# Nanobody mutations against 60S ribosomal protein L27

The target is 60S ribosomal protein L27.

Target sequence: MVKFIKAGKVVVILQGRYAGKKAVVVRNHDEGTKDRPYGYAVVAGVERSPLKVTKSMGKKKVAKRSKVKPFVKIVNYNHMMPTRYALELEQIKGTISAETFKEPTQRVDSKKVIKKLFEERYQTGKNKWFFSKLRF

Starting nanobody, numbered sequentially along the chain: QWQLVESGGGLVQAGGSLRLSCTASGFTYPILIMGWYRQTAGNEREWVALIDRGGDTFYADSVKGRFTISRDNAKNTVYLQMNSLKPEDTAVYYCTALVQLSRDRARLYWGQGTPVTVSS

Co-folded model of the target and the binder:
């Protein structure tokens, strides 16, 4: 459903390699393209969540435990579940598109930007739900 | 061996109601999300309503306000209350469960499906 799949929306991936992972929609393509004749989105997500940190930990330990392994992927709308959560995307909107996935160097560069952004948000305590694993 | 067992499907007139249920059993790993997809003839399956282990619910736009998903944790069962049914809700409804298989891996499991027909 295209109304709830917009840039900034947090989703849970439901199929494929990243099933169970949380991601944010960076750019959506409601009508698809010739190569992808279906609704899809470019998403940036958390492949490996950061570890818990406390105020009693030193700077070196906090930095090590705050590392985030991101992913960037094109995902069919039917393979994601939108949530009520959103992220502010101003820093990454211009760096990721469907074309990013055609170029290996651009994909690596986009992941570096996303990793930095996610780690900064986690270290400042923003978007806590996004960085947590799904509860089990 | 794991099971997802659906019930409650059938024939109903437009404007009517049905309640689907799905009971999960035999999973050795935690279930993160349960819910419902549906498939109309000639189309891909689409999600309808999902509920996570904490009780948060999520709905497709086409059913929001008309369908309600709920859970009974003691019975490991989820329900889909479908009100104000329309002919376009006619589909095979599949129970689904997203199961965490490891720290970094999950898989979506599917029931057999239960047909729902909404006549005008």
């Amino acid at each position: 459903m295209v109304k709830f799949i917009k840039a900034g929306k947090v989703v849970v991936i439901l199929q494929g390699r990243y099933a169970g992972k949380k991601a944010v929609v960076v750019r959506n393509h409601d009508e698809g393209t010739k190569d992808r004749p279906y609704g899809y989105a470019v998403v940036a997500g958390v492949e490996r969540s950061p570890l818990k940190v406390t105020k009693s930990m030193g700077k070196k330990k906090v930095a090590k435990r705050s590392k985030v392994k991101p992913f960037v992927k094109i995902v069919n709308y039917n393979h994601m579940m939108p949530t009520r959560y959103a992220l502010e995307l101003e820093q990454i909107k211009g760096t990721i598109s469907a074309e990013t996935f055609k170029e290996p160097t651009q994909r690596v560069d986009s992941k570096k930007v996303i990793k930095k952004l996610f780690e900064e948000r986690y270290q400042t305590g923003k978007n806590k739900w996004f960085f947590s694993k799904l509860r089990f | 061996q794991w099971q997802l067992v659906e019930s409650g499907g059938g024939l109903v007139q437009a404007g009517g109601s049905l309640r689907l249920s799905c009971t999960a059993s035999g999973f050795t790993y935690p279930i993160l999300i349960m819910g419902w997809y549906r498939q109309t003839a000639g189309n891909e399956r689409e999600w309808v309503a999902l509920i996570d282990r904490g009780g948060d619910t999520f709905y497709a736009d086409s059913v929001k306000g008309r369908f309600t998903i709920s859970r009974d944790n003691a019975k490991n069962t989820v329900y889909l209350q479908m009100n104000s049914l329309k002919p376009e809700d006619t589909a095979v409804y599949y129970c689904t469960a997203l199961v965490q298989l490891s720290r970094d891996r999950a898989r979506l499991y599917w029931g057999q499906g239960t047909p729902v027909t909404v006549s005008s």

All structures and binding effects here are computed predictions, not measurements.

## Ala106→Val

Q: Should we prioritize Ala106→Val, in the binder's CDR3?

A: No, predicted binding falls. Ala106 rests against target Ala19, whereas the valine variant cannot be placed confidently on the target. There may be room for little more than a methyl group. The starting design remains our reference, the best design so far.

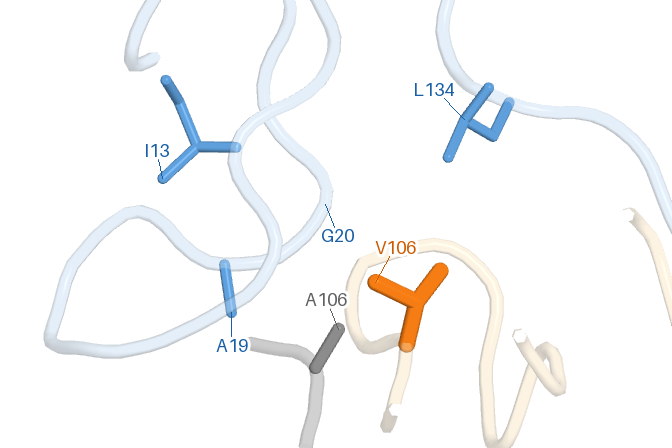
Ala106→Val near target Ile13, Ala19, Gly20 and Leu134, with the old side chain gray, the new one orange and target residues blue. These views use one predicted model apiece and draw its polar contacts as dashes; the description keeps to bonds found in a majority of the models.

## Leu32→Asp

Q: What does Leu32→Asp, in CDR1, do to binding?

A: It impairs predicted binding. Leu32 lies against target Leu134 and Phe136, and with aspartate no reliable complex emerges. Burying a charge beside these hydrophobic residues is probably costly.

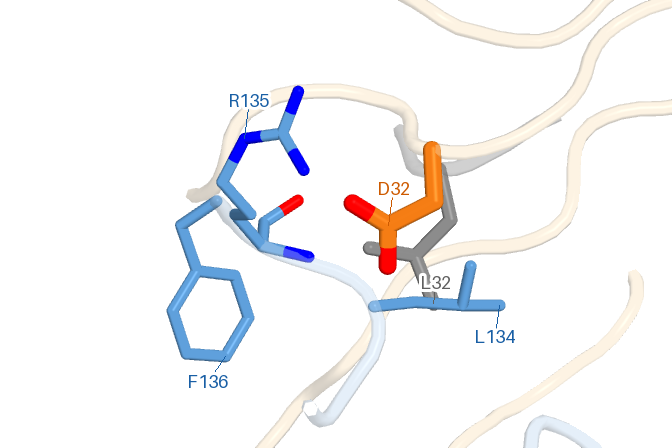
Leu32→Asp beside target Leu134, Arg135 and Phe136.

## Ala106→Ile

Q: Does Ala106→Ile make the nanobody a weaker binder?

A: Yes, it is predicted to be weaker. Replacing the alanine that touches target Ala19 again leaves the binding arrangement uncertain. Both valine and isoleucine are larger and branched, which suggests crowding.

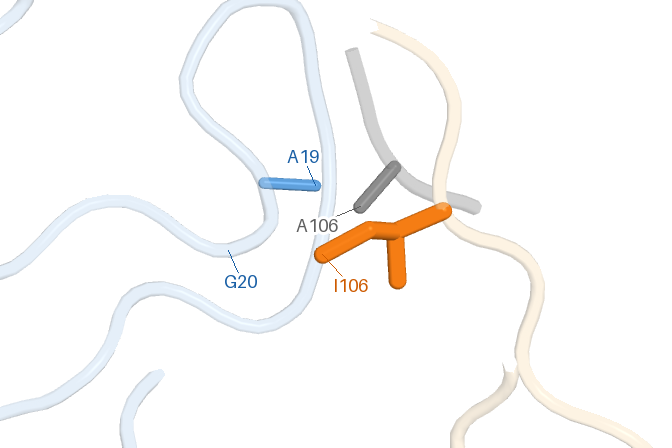
Ala106→Ile beside target Ala19 and Gly20.

## Arg53→Tyr

Q: Does Arg53→Tyr, in CDR2, hurt binding?

A: No, it is predicted to help. Arg53 touches target Phe136 but sits near another positive charge, target Arg135. Tyrosine contacts both residues and hydrogen-bonds to the Phe136 backbone, plausibly replacing repulsion with a well-fitting ring. This variant becomes the reference.

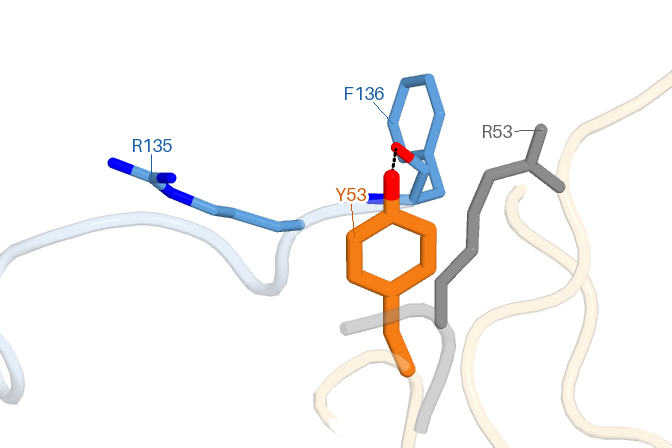
Arg53→Tyr beside target Arg135 and Phe136.

## Ile33→Met

Q: If we introduce Ile33→Met in CDR1, should we expect improvement?

A: No, expect a large decline. Ile33 meets target Met81, and the methionine variant finds no dependable placement. Both side chains are hydrophobic, so isoleucine's compact shape may be what matters.

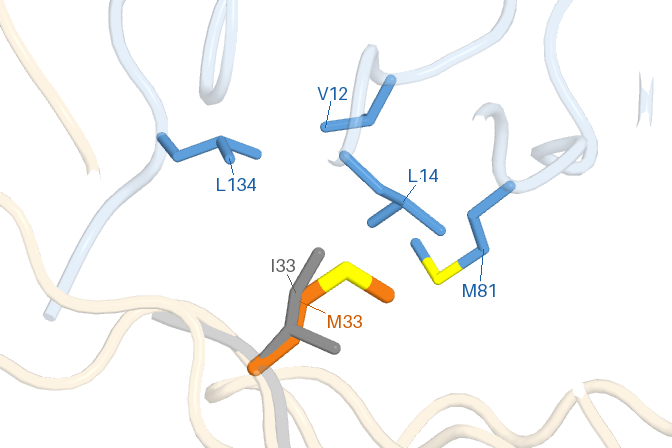
Ile33→Met, laid onto the earlier design's pose, near target Val12, Leu14, Met81 and Leu134.

## Tyr53→Val

Q: Does Tyr53→Val deserve priority when we choose binders to make?

A: No, modelled binding falls. Valine still touches target Arg135 and Phe136 but loses the hydrogen bond to the latter's backbone. Simply being uncharged seems insufficient to match tyrosine's polar ring.

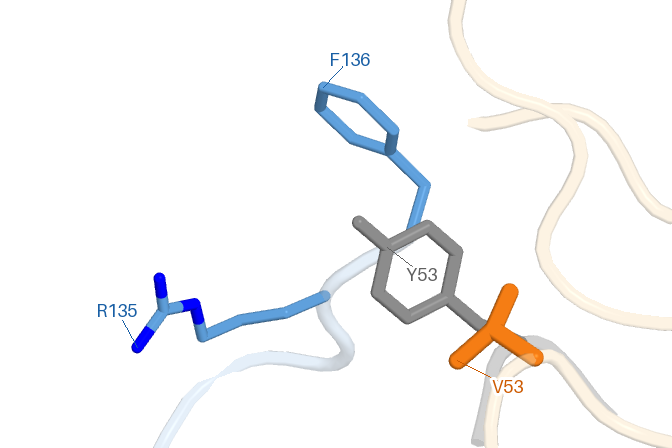
Tyr53→Val beside target Arg135 and Phe136.

## Tyr53→Asp + Arg103→Tyr

Q: How does Tyr53→Asp + Arg103→Tyr affect binding?

A: It severely impairs predicted binding. In the reference, Tyr53 engages target Arg135 and Phe136, while CDR3's Arg103 only grazes target Lys133. The variant yields no trustworthy complex, although aspartate might seem a natural partner for Arg135. Losing the ring at 53 may contribute, but we cannot separate the two mutations.

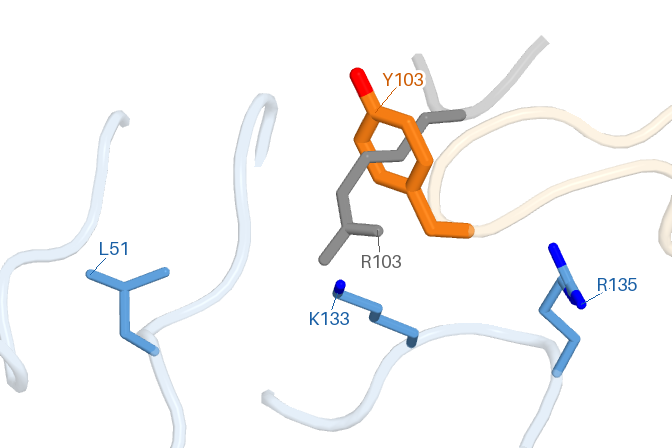
Arg103→Tyr with target Leu51, Lys133 and Arg135.

## Pro30→Met

Q: Is the binder weaker with Pro30→Met in CDR1?

A: Yes, the prediction is weaker binding. Proline leans on target Phe136, while methionine makes no lasting target contact. A new salt bridge between binder Asp104 and target Lys133 does not compensate. Proline's rigidity may help position the loop.

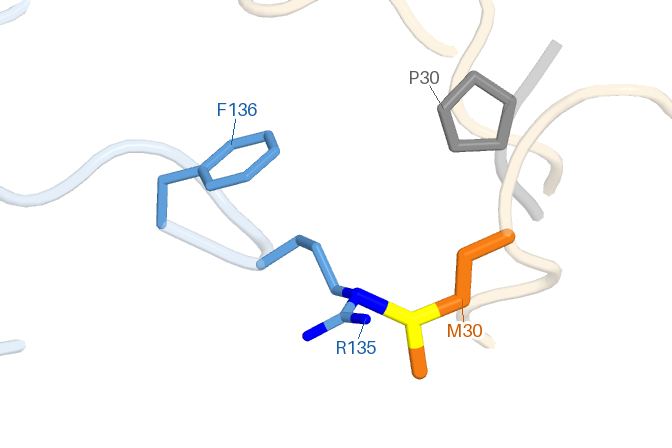
Pro30→Met near target Arg135 and Phe136.

## Gln100→Trp

Q: Does binding suffer with Gln100→Trp in CDR3?

A: No, predicted binding improves. Glutamine has no consistent partner in the reference, whereas tryptophan reaches target Gly20, Lys133, Leu134 and Phe136. Binder Trp47 also gains a hydrogen bond to the backbone of target Met80. In this background, the broad ring may help seat the nanobody. Trp100 joins Tyr53 in the reference.

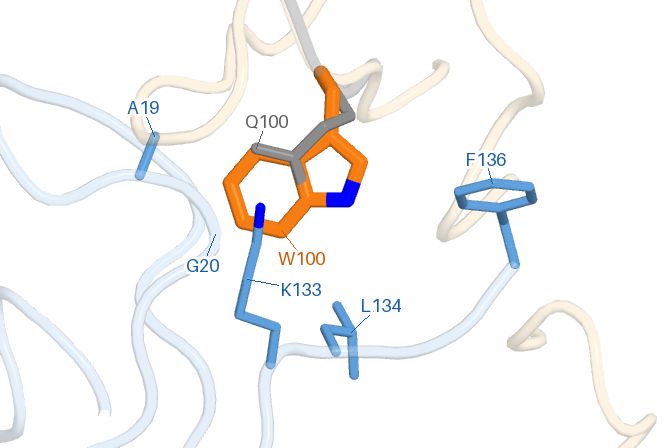
Gln100→Trp among target Ala19, Gly20, Lys133, Leu134 and Phe136.

## Tyr53→Arg

Q: If we now introduce Tyr53→Arg, should the binder improve?

A: No, expect a steep decline. Either residue touches target Phe136, but contacts shift elsewhere. Binder Trp47 and Asp61 lose hydrogen bonds to the backbones of target Met80 and Met1, respectively, and Trp100 leaves target Gly20, although Asp104 gains a salt bridge to target Lys133. Restoring a positive charge near target Arg135 may unsettle the wider interface.

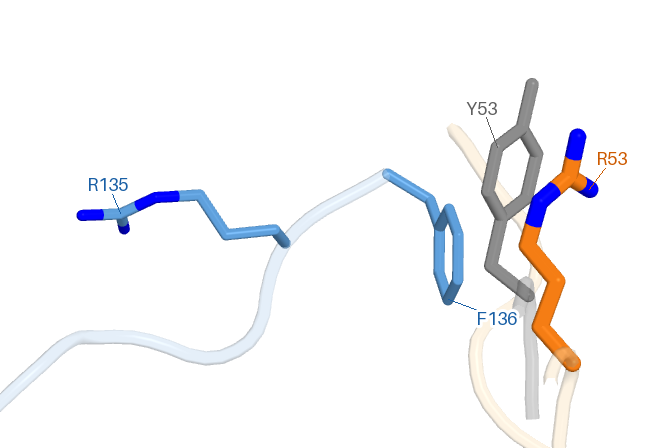
Tyr53→Arg beside target Arg135 and Phe136.

## Ile33→Leu + Asp56→Gln

Q: Should Ile33→Leu + Asp56→Gln go high on our list?

A: No, computed binding falls sharply. Leucine keeps the contact with target Met81, but CDR2's Asp56 loses its salt bridge to target Arg84, and glutamine merely brushes that residue and neighbouring Tyr85. Binder Trp47 picks up target Met81, while Trp100 loses target Gly20. The broken charge pair is a plausible cause, though neither mutation is tested alone.

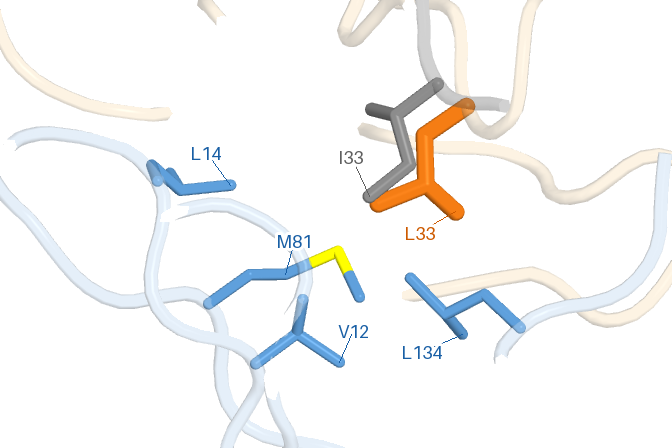
Ile33→Leu among target Val12, Leu14, Met81 and Leu134.

## Leu32→Ile + Phe58→Asn

Q: What happens to binding with Leu32→Ile + Phe58→Asn?

A: Predicted binding is enhanced. Leu32 touches target Leu134, Arg135 and Phe136, and isoleucine keeps only Leu134. In CDR2, Phe58 covers target Met81, Pro82 and Thr83, while asparagine keeps Met81 and hydrogen-bonds to the Pro82 backbone. Binder Trp47 loses target Met1. The new bond may help, but these mostly shrinking contacts do not readily explain the gain, and neither mutation can claim it alone. Both enter the reference.

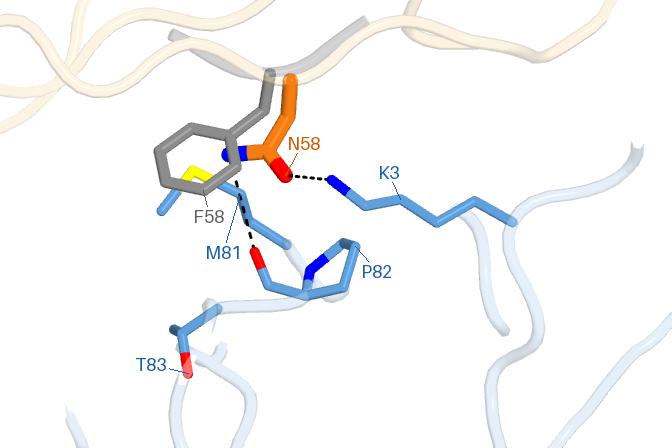
Phe58→Asn near target Lys3, Met81, Pro82 and Thr83.

## Tyr53→His

Q: Does Tyr53→His weaken the binder?

A: No, predicted binding is about the same. Like tyrosine, histidine sits against target Phe136, and it also hydrogen-bonds to that residue's backbone. Either polar aromatic ring appears to suit the site. The reference keeps tyrosine.

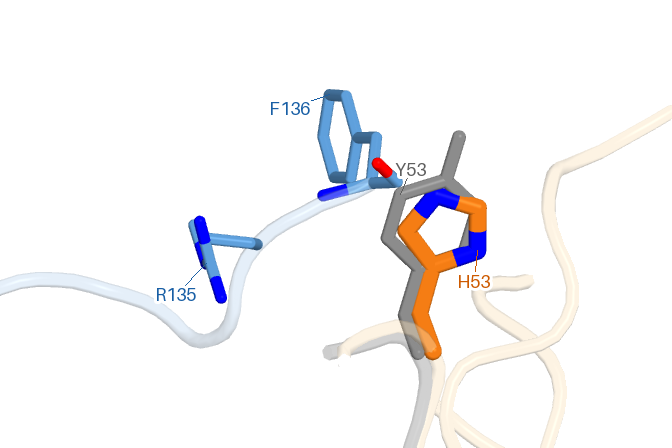
Tyr53→His beside target Arg135 and Phe136.

## Asp56→Ser + Leu108→Lys

Q: Does Asp56→Ser + Leu108→Lys hurt binding?

A: Yes, badly, according to the prediction. In the reference, Asp56 pairs with target Arg84 and CDR3's Leu108 rests on target Gln15. The variant has no convincing placement. Both variants that remove Asp56 fare much worse, which points toward the salt bridge, but each carries another mutation that could be responsible.

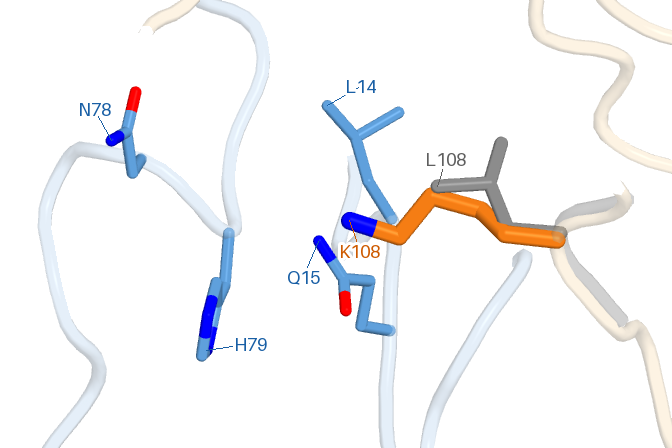
Leu108→Lys, laid onto the earlier design's pose, near target Leu14, Gln15, Asn78 and His79.

## Asn58→Val

Q: Should we expect Asn58→Val to improve the binder?

A: Yes, improvement is expected. Valine gives up the hydrogen bond to target Pro82 and nestles against target Phe4, Met81 and Pro82. Binder Ile33 also gains target Val12, and Trp47 gains target Phe4. A compact nonpolar side chain apparently suits this hydrophobic patch better than an amide. Val58 is carried forward.

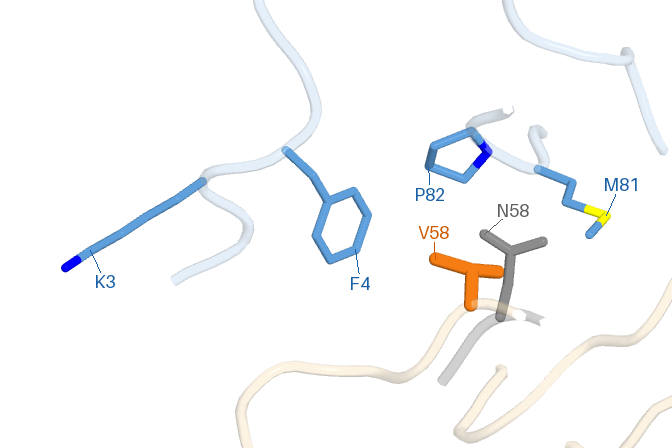
Asn58→Val near target Lys3, Phe4, Met81 and Pro82.

## Leu98→Met

Q: What effect does Leu98→Met, in CDR3, have on binding?

A: It impairs modelled binding. Methionine keeps leucine's contact with target Leu14 and adds target Ala19 and Gly20, but binder Ile33 and Trp47 lose target Val12 and Phe4, respectively. The longer side chain may gain local contacts at the expense of the overall fit.

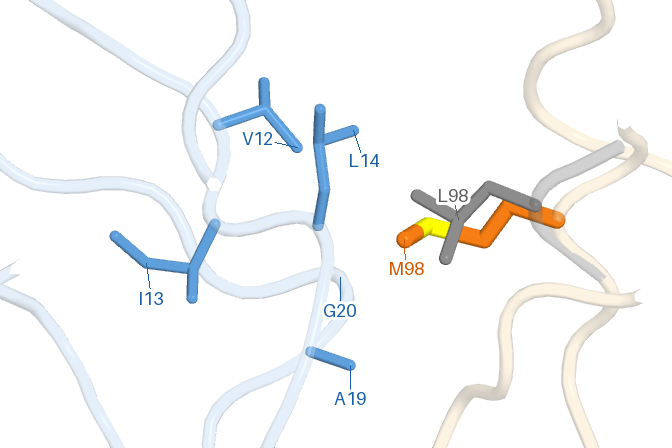
Leu98→Met among target Val12, Ile13, Leu14, Ala19 and Gly20.

## Ser102→Thr

Q: Do we get a weaker binder with Ser102→Thr in CDR3?

A: No, computed binding is essentially unchanged. Serine only skims target Phe136 and threonine has no persistent partner, so this side chain probably contributes little. Serine stays.

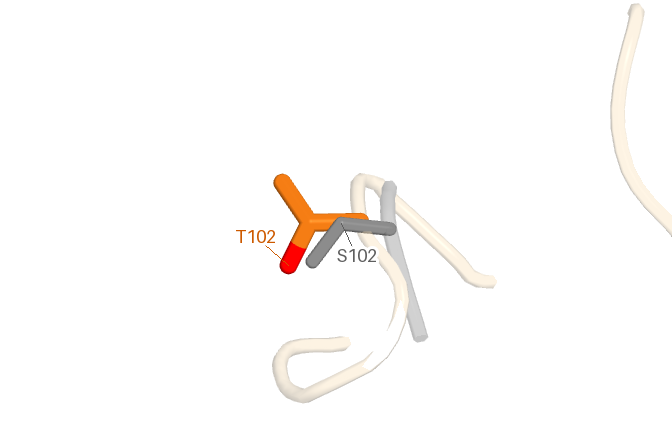
Ser102→Thr, with no target residue close enough to be drawn.

## Trp100→Gln

Q: Does Trp100→Gln harm binding?

A: No, predicted binding stays about level. Glutamine gives up tryptophan's contacts with target Gly20, Lys133, Leu134 and Phe136, along with a hydrogen bond to the target's Arg135 backbone. Target Phe4 loses binder Trp47 and Val58 but gains Lys64. Binder Arg103 loses a backbone hydrogen bond to target Lys133 and sits near its like charge. The contacts do not explain why this costs so little, and tryptophan's earlier benefit may depend on the surrounding sequence. The reference keeps Trp100.

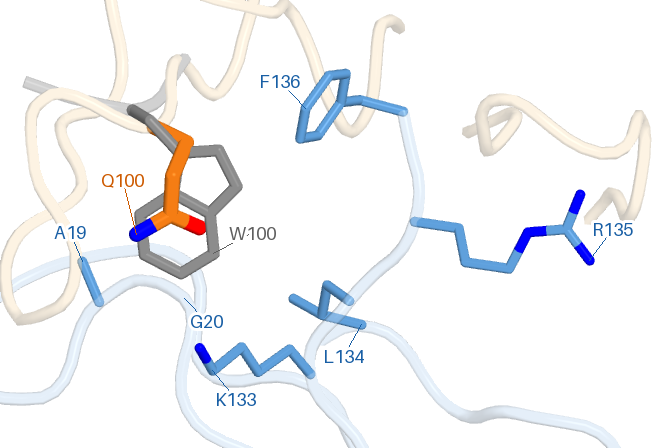
Trp100→Gln among target Ala19, Gly20, Lys133, Leu134, Arg135 and Phe136.

## What this target wants from a binder

The best design carries Leu32→Ile + Arg53→Tyr + Phe58→Val + Gln100→Trp. It is predicted to bind far better than the starting nanobody, with a confidently modelled interface.

Its sequence: QWQLVESGGGLVQAGGSLRLSCTASGFTYPIIIMGWYRQTAGNEREWVALIDYGGDTVYADSVKGRFTISRDNAKNTVYLQMNSLKPEDTAVYYCTALVWLSRDRARLYWGQGTPVTVSS

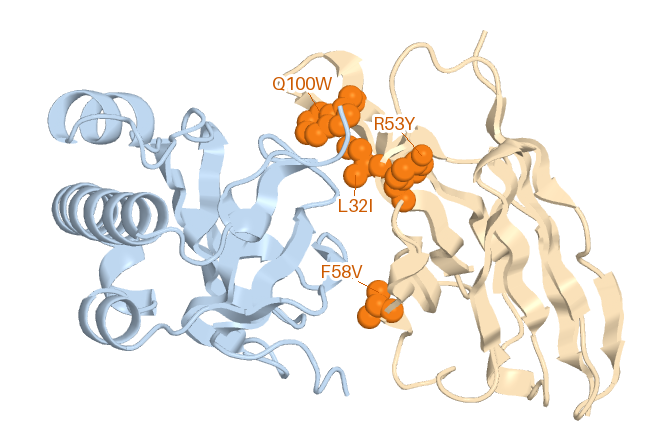
The whole final complex, with the target pale blue, the binder pale orange and side chains that differ from the start as orange spheres.

At the target's C-terminal end, around Arg135 and Phe136, the predictions favor a polar aromatic ring at binder position 53, tyrosine or histidine, over arginine or valine. Nearby, they favor proline at 30 and a hydrophobic leucine or isoleucine at 32. Tryptophan at 100 covers this region too, though glutamine does about as well in the final background.

Around target Met81, they favor compact, branched hydrophobic residues, the binder's Ile33 and Val58, alongside framework Trp47, which is never varied. They also support keeping Asp56 opposite target Arg84, although that evidence comes only from paired mutations.

The predictions argue against aspartate at binder position 32, against branched replacements for Ala106 beside target Ala19, and against methionine at 30, 33 or 98, even where it reaches more of the target.